The binder covers a surface where a helix meets neighbouring strands, with arginines surrounding a patch of exposed leucines. This surface belongs to the target, an OmpA-like domain-containing protein from Alphaproteobacteria, and the binder is a helical minibinder of 94 residues. All structures and binding effects described here are computed, not measured.

Target sequence: MRVDFLGATTRLTPDAERSLGSLAATMAESDGRLQLKAYAGGTGEPLGSARRLSLSRALAVRSFLIEQGIRSTRIDVRALGRAEDSGPPERVDIVLLTQ

Starting binder: MRLWDLVERGTPEGLRELLDEMDRALEEYLRKDPDLDDPEFVAMADAYIEFQDKYPPEPDMTAEDYAAMFDPETARRLLEAFERAYERWRRRQQ

Folding the sequences together gives this model.
């Protein structure tokens, strides 16, 4: 699952909030964990600034999921900064971790 | 609880609780004052990021795995930097 961000913001879009709400409902029926892989810096920002923006995005997603009832210890945050793939440069990828 | 006490236990559960506490501190900052260029945020975030790079929370990591990678001098330096920046920011909120 993936949520996109506009420009250099840390604000969740309405589409992102809907997707995260659905994810939270699914998580309430399981005991898996989530890893939030956050990216930023598609505009040539210094790598340190990109890492910090990506951290802020991961934390915004984490905060919303907690608000929806997910236990905070089920959520791992990874601030990865500049993406090295061809995907959207301003995003958070959400990976379901089993076990 | 002090962050150092959590990491000193050297268990995956302790690391997860530590990262959760650091996450909470950063979330509190961002909720009240979302200035990503604030020197205290930069100091907290940089310490957190370096700590996470050295001690990534992996779902299948054992206590033995954490013990093998744990460097108490580096961990203490990063956690103290984080805590000092958080305390400086908290004083500004008064």
């Amino acid at each position: 699952m993936r949520v996109d961000f506009l420009g250099a913001t840390t604000r969740l879009t309405p589409d992102a909030e809907r997707s995260l709400g659905s994810l939270a409902a699914t998580m309430a029926e399981s005991d898996g964990r989530l890893q939030l892989k956050a990216y930023a810096g598609g505009t040539g920002e210094p790598l340190g600034s990109a890492r910090r923006l990506s951290l802020s995005r991961a934390l915004a997603v984490r905060s919303f999921l907690i608000e929806q009832g997910i236990r905070s210890t089920r959520i791992d945050v990874r601030a990865l900064g500049r993406a090295e793939d061809s995907g959207p440069p301003e995003r958070v990828d959400i990976v379901l971790l089993t076990q | 609880m002090r962050l150092w006490d959590l990491v000193e236990r050297g268990t995956p559960e302790g690391l997860r609780e530590l990262l959760d506490e650091m996450d909470r501190a950063l979330e509190e900052y961002l909720r009240k004052d979302p200035d990503l260029d604030d020197p205290e945020f930069v100091a907290m975030a940089d310490a957190y990021i370096e700590f996470q790079d050295k001690y990534p929370p992996e779902p299948d990591m054992t206590a033995e795995d954490y013990a093998a990678m744990f460097d108490p001098e580096t961990a203490r330096r990063l956690l103290e930097a984080f805590e000092r920046a958080y305390e400086r920011w908290r004083r500004r909120q008064q």

Each mutant is compared with the parent, the best design so far, and its mutations are kept only if it becomes the new parent. Residues belong to the binder unless labelled as the target's.

Pro59, in a loop, grazes target Arg33 and Leu97, while Trp89 in helix 5 has no lasting target contact. Would a mutant with asparagine in place of Pro59 and phenylalanine in place of Trp89 bind more weakly than the parent, or more strongly?

Prediction: Probably neither; the two are roughly equal. Asn59 rests against target Leu97, apparently too small a change to matter.

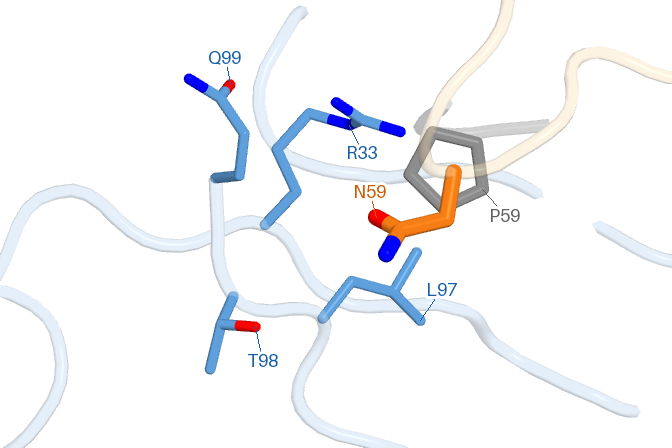
Asparagine in place of Pro59 near target Arg33 and Leu97, with the old side chain gray, the new one orange and target residues blue. Each close-up shows one of several predicted models, with close polar atoms joined by dashes; only those that persist from model to model count as bonds in the text.

In helix 3, Ala45 lies against target Arg52, and Asp46 forms a salt bridge with it. Do aspartate in place of Ala45 and tyrosine in place of Asp46 damage the interface?

Prediction: Yes, binding likely suffers badly. The mutant cannot be placed reliably on the target. Crowding at the alanine's site or loss of the salt bridge could be responsible.

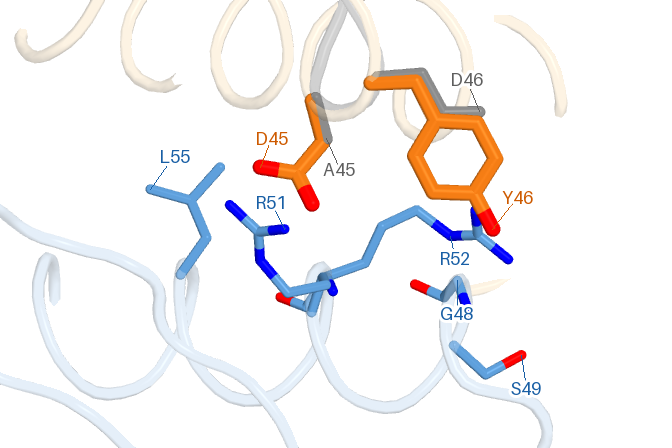
Aspartate in place of Ala45 and tyrosine in place of Asp46, overlaid on the parent's pose near target Arg51, Arg52 and Leu55.

In helix 2, Asp23 pairs with target Arg62 and touches target Leu59, while Leu30 meets target Ser56 and Leu59. Ile49 in helix 3 nestles among target Arg51, Arg52 and Leu55. Would glutamate in place of Asp23, methionine in place of Leu30, tyrosine in place of Ile49 and asparagine in place of Pro59 improve our binder?

Prediction: No, it is a lateral change. Glu23 keeps the salt bridge, Tyr49 hydrogen-bonds to the target backbone, and Asn59 bonds to target Arg33. Positions 23, 26 and 30 all lose touch with target Leu59, which may cancel those gains.

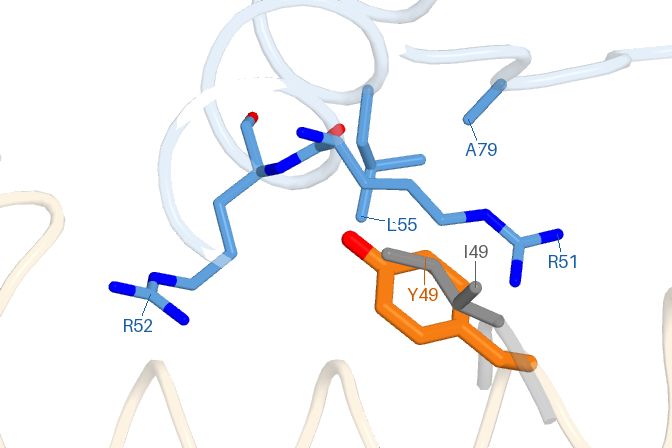
Tyrosine in place of Ile49, beside target Arg51, Arg52 and Leu55.

Val42 in helix 3 leans on target Arg52, whereas Ala63 in helix 4 is outside the interface. Do isoleucine in place of Val42 and proline in place of Ala63 make the binder less effective?

Prediction: No, it is about equally effective. Ile42 makes the same contact, suggesting room for an extra carbon but little reward for it.

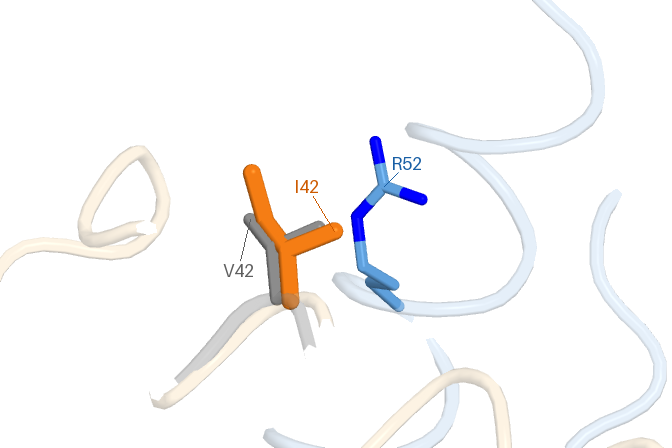
Isoleucine in place of Val42, beside target Arg52.

Leu30 covers target Ser56 and Leu59, and Ala45 abuts target Arg52. With glutamine in place of Leu30 and tryptophan in place of Ala45, would the binder hold on more firmly?

Prediction: No, far less firmly. No dependable bound arrangement emerges. Both mutants that enlarge Ala45 fare badly, hinting at tight space, although each carries a second mutation.

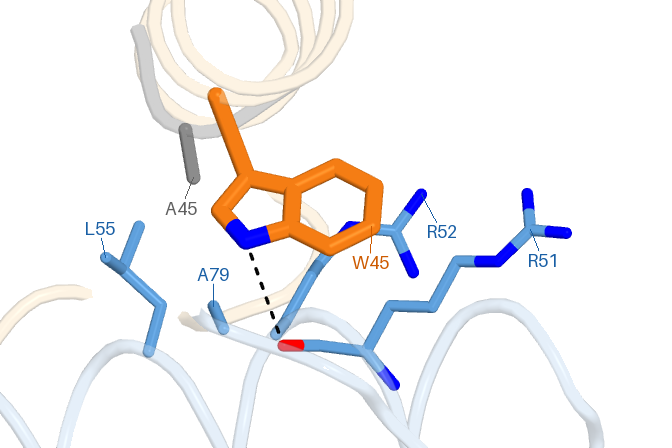
Tryptophan in place of Ala45, near target Arg51, Arg52 and Leu55.

Asp23 bridges to target Arg62, while Gln52 in helix 3 touches target Arg78 and hydrogen-bonds to the backbone of target Val77. Would glutamine in place of Asp23 and tryptophan in place of Gln52 make binding weaker, or stronger?

Prediction: Most likely neither. Gln23 trades the salt bridge for a hydrogen bond, Trp52 still touches target Arg78, and Tyr48 takes over the backbone bond, so the exchanges plausibly balance.

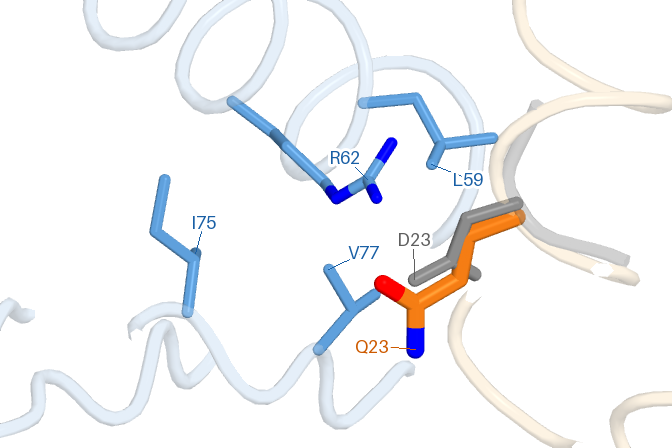
Glutamine in place of Asp23, with target Leu59, Arg62 and Val77.

In the loop after helix 3, Pro57 rests on target Asp76 and Glu58 pairs with target Arg78. Do isoleucine in place of Pro57 and aspartate in place of Glu58 harm the interface?

Prediction: No, binding likely holds. Ile57 only brushes its partner, the shorter Asp58 loses the salt bridge, and Gln52 loses its backbone bond. These contacts seem dispensable.

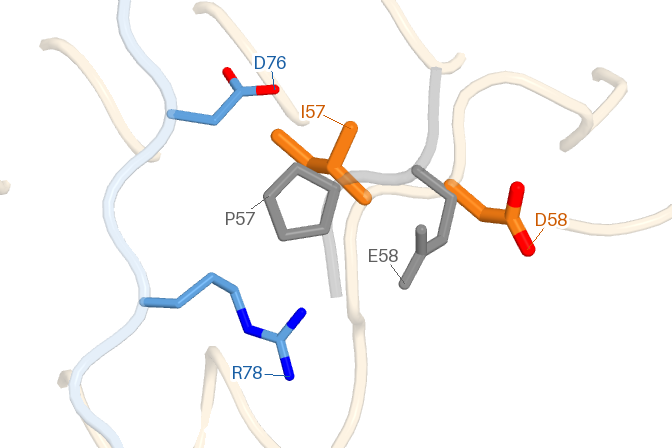
Isoleucine in place of Pro57 and aspartate in place of Glu58, near target Asp76 and Arg78.

Asp20 in helix 2 contacts target Ser72 and Thr73 and, like Asp23, pairs with target Arg62. Gln52 meets target Val77 and Arg78, and Pro59 skims target Arg33. Would alanine in place of Asp20, glutamate in place of Asp23, threonine in place of Gln52 and asparagine in place of Pro59 give us a better binder?

Prediction: Yes, an improvement, and this mutant becomes the parent. Target Arg62 now hydrogen-bonds to the Ala20 backbone and pairs with Glu23, which also reaches target Leu59 and Val77. Asn59 bonds to target Arg33, Thr52 leaves the interface, and Arg24 no longer sits close to the like-charged target Arg62. Longer reach and less repulsion may help, but no single mutation can be credited.

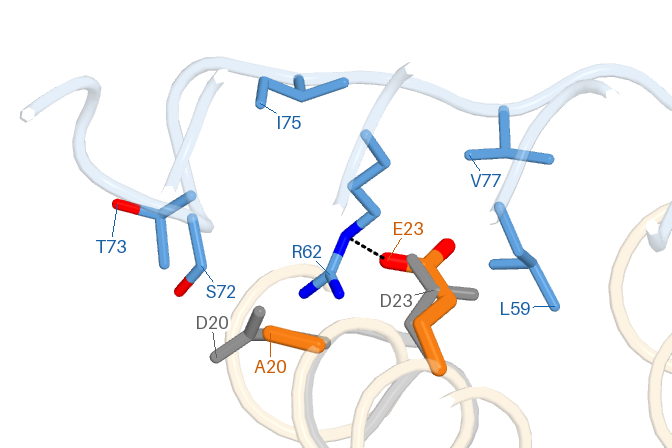
Glutamate in place of Asp23 and alanine in place of Asp20, with target Leu59, Arg62, Ser72 and Val77.

Neither Asp37, in a loop, nor Ala67, in helix 4, consistently touches the target. Do glutamate in place of Asp37 and glutamine in place of Ala67 render the binder less effective?

Prediction: No, it is about as effective. The new side chains also stay clear of the target, which probably explains why.

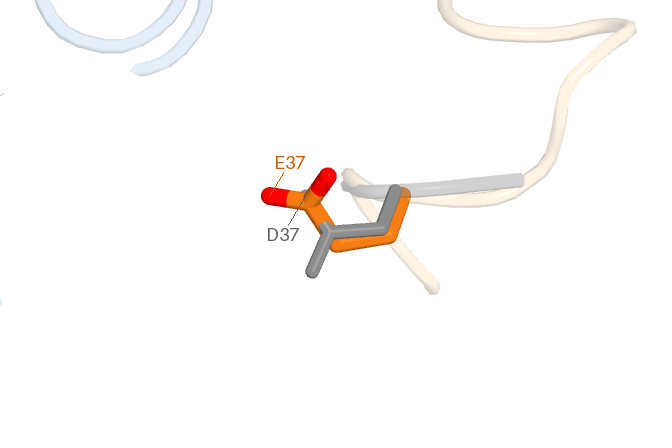
Glutamate in place of Asp37, with no target residue near enough to show.

Arg31 in helix 2 grazes target Ser63, Asp46 pairs with target Arg52, Tyr48 in helix 3 covers target Leu55, and Asn59 bonds to target Arg33. With asparagine in place of Arg31, glutamine in place of Asp46, leucine in place of Tyr48 and leucine in place of Asn59, would the binder grip more firmly?

Prediction: No, less firmly. Leu48 still covers target Leu55, but the other three lose contact. New salt bridges from Asp37, Asp53 and Glu58 apparently cannot replace the polar links at positions 46 and 59.

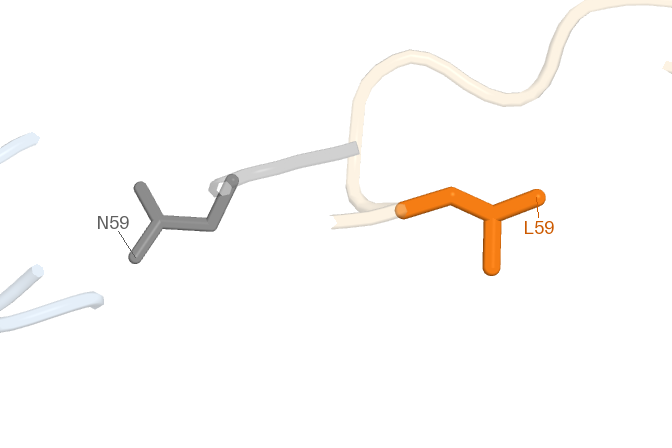
Leucine in place of Asn59, with the parent overlaid on the mutant's pose and no target residue near enough to show.

The loop residue Tyr55 has no stable target partner, and nearby Asp60 just brushes target Gln99. Would phenylalanine in place of Tyr55 and glycine in place of Asp60 make binding weaker, or stronger?

Prediction: Stronger, most likely, and both mutations pass into the new parent. Contacts at these positions are unchanged and do not explain the gain.

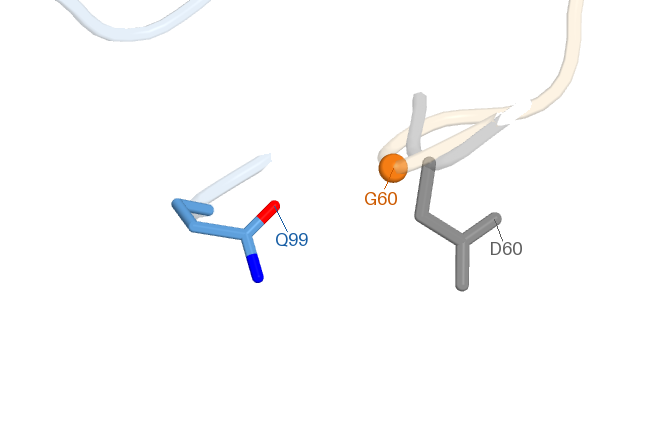
Glycine in place of Asp60, near target Gln99.

Asp5 in helix 1, like Asp37, makes no regular contact with the target. Do glutamate in place of Asp5 and glutamate in place of Asp37 damage the interface?

Prediction: No, binding likely holds. Both keep their charge, and Glu37 merely skims target Ser49, so little seems to change.

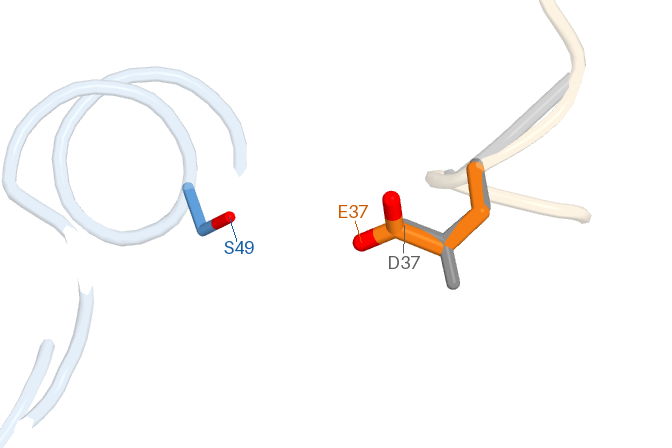
Glutamate in place of Asp37, near target Ser49.

Leu26 in helix 2 sits against target Leu59. Asn59 now touches target Leu97 and hydrogen-bonds to target Arg33 and the backbone of target Thr98. Would tryptophan in place of Leu26 and glutamate in place of Asn59 improve on the parent?

Prediction: No, a large setback. Trp26 reaches target Leu55 and Leu59, but neighbouring Glu27 loses its packing, perhaps displaced by the bulky ring. Glu59 gains a salt bridge with target Arg33 yet approaches target Asp76, which may repel it.

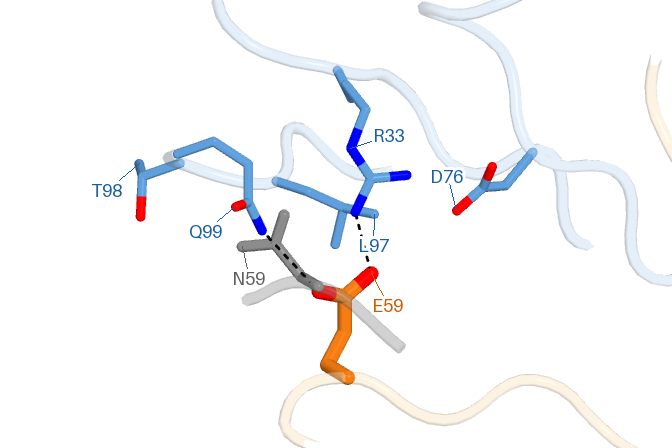
Glutamate in place of Asn59, with target Arg33, Asp76, Leu97 and Thr98.

Along helix 2, Arg16 lies against the like-charged target Arg33, while Glu23 and Glu27 both pair with target Arg62. Leu36, in a loop, touches target Leu53. Do glutamate in place of Arg16, leucine in place of Glu23, proline in place of Glu27 and arginine in place of Leu36 make the binder less effective?

Prediction: Yes, much less effective. Glu16 pairs with target Arg33 and Leu23 preserves the packing, but both salt bridges to target Arg62 vanish and Arg36 makes only glancing contacts. The lost bridges probably matter, and proline may also distort the helix.

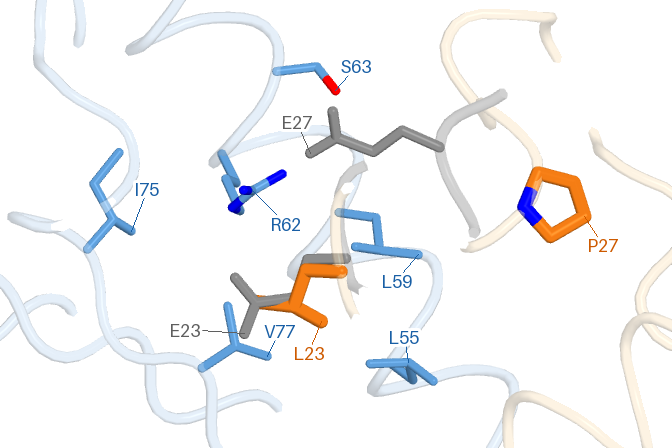
Leucine in place of Glu23 and proline in place of Glu27, near target Leu59, Arg62, Ser63 and Val77.

Besides pairing with target Arg62, Glu27 lies across target Leu59 and Ser63. Ile49 fits among target Arg51, Arg52 and Leu55. With tyrosine in place of Glu27 and tryptophan in place of Ile49, would the binder hold on more firmly?

Prediction: No, less firmly. Tyr27 loses the salt bridge, and Trp49 touches only target Arg51. Asp46 and Asp53 also lose their bridges to target Arg52 and Arg51, possibly because the large ring disturbs those arginines.

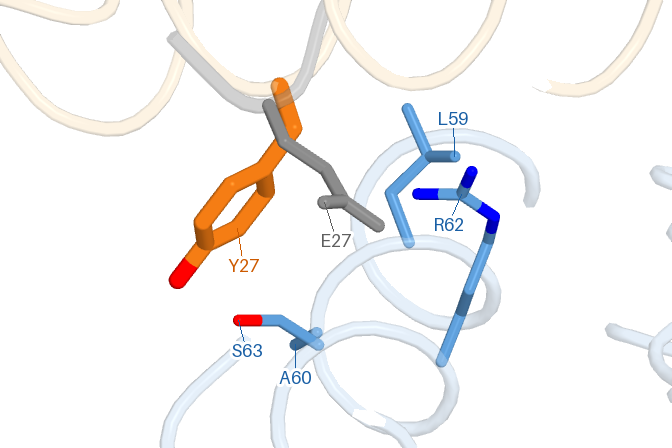
Tyrosine in place of Glu27, beside target Leu59, Arg62 and Ser63.

Tyr29 in helix 2 and Asp33 in the following loop have no persistent target contacts. Would phenylalanine in place of Tyr29 and valine in place of Asp33 make binding weaker, or stronger?

Prediction: Stronger, most likely, making this mutant the parent. Neither new residue engages the target, and Leu30 slips off target Leu59, so the contacts offer no explanation.

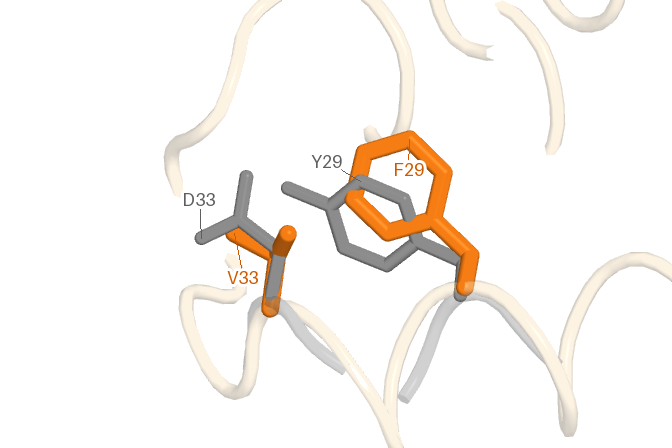
Phenylalanine in place of Tyr29 and valine in place of Asp33, with no target residue near enough to show.

This last parent is the best design overall and is predicted to be far better than the start. It carries Ala20, Glu23, Phe29, Val33, Thr52, Phe55, Asn59 and Gly60.

Final binder: MRLWDLVERGTPEGLRELLAEMERALEEFLRKVPDLDDPEFVAMADAYIEFTDKFPPENGMTAEDYAAMFDPETARRLLEAFERAYERWRRRQQ

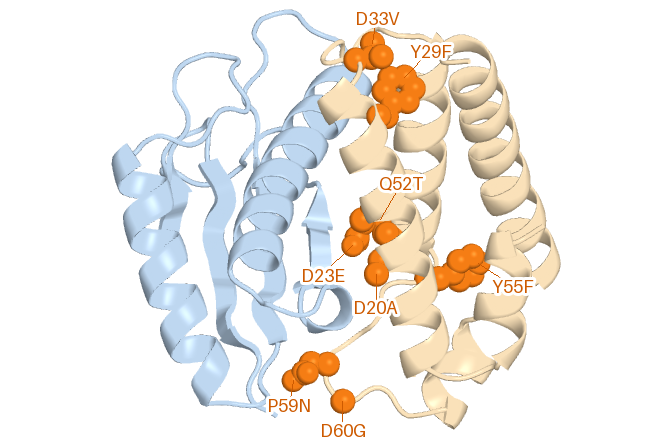
The whole final complex, with the target pale blue, the binder pale orange and side chains that differ from the start as orange spheres.

Against this target, the predictions favor acidic side chains facing the arginines of its helix: Glu23 and Glu27 for target Arg62, Asp46 for target Arg52, and Asp53 for target Arg51. They favor hydrophobic cover for the target's leucines, supplied by Leu26, Leu36, Tyr48 and Ile49, along with small alanines at 20 and 45 and a neutral hydrogen-bonding side chain at 59. Less polar residues at 29, 33, 55 and 60 are also favored, in the pairs tried, for reasons the contacts do not reveal.

The predictions argue against enlarging Ala45, placing tryptophan at 26 or 49, removing the acids at 27 and 46, or putting glutamate or leucine at 59. Each of these warnings comes from a mutant with several mutations, so the blame on any one position remains an inference.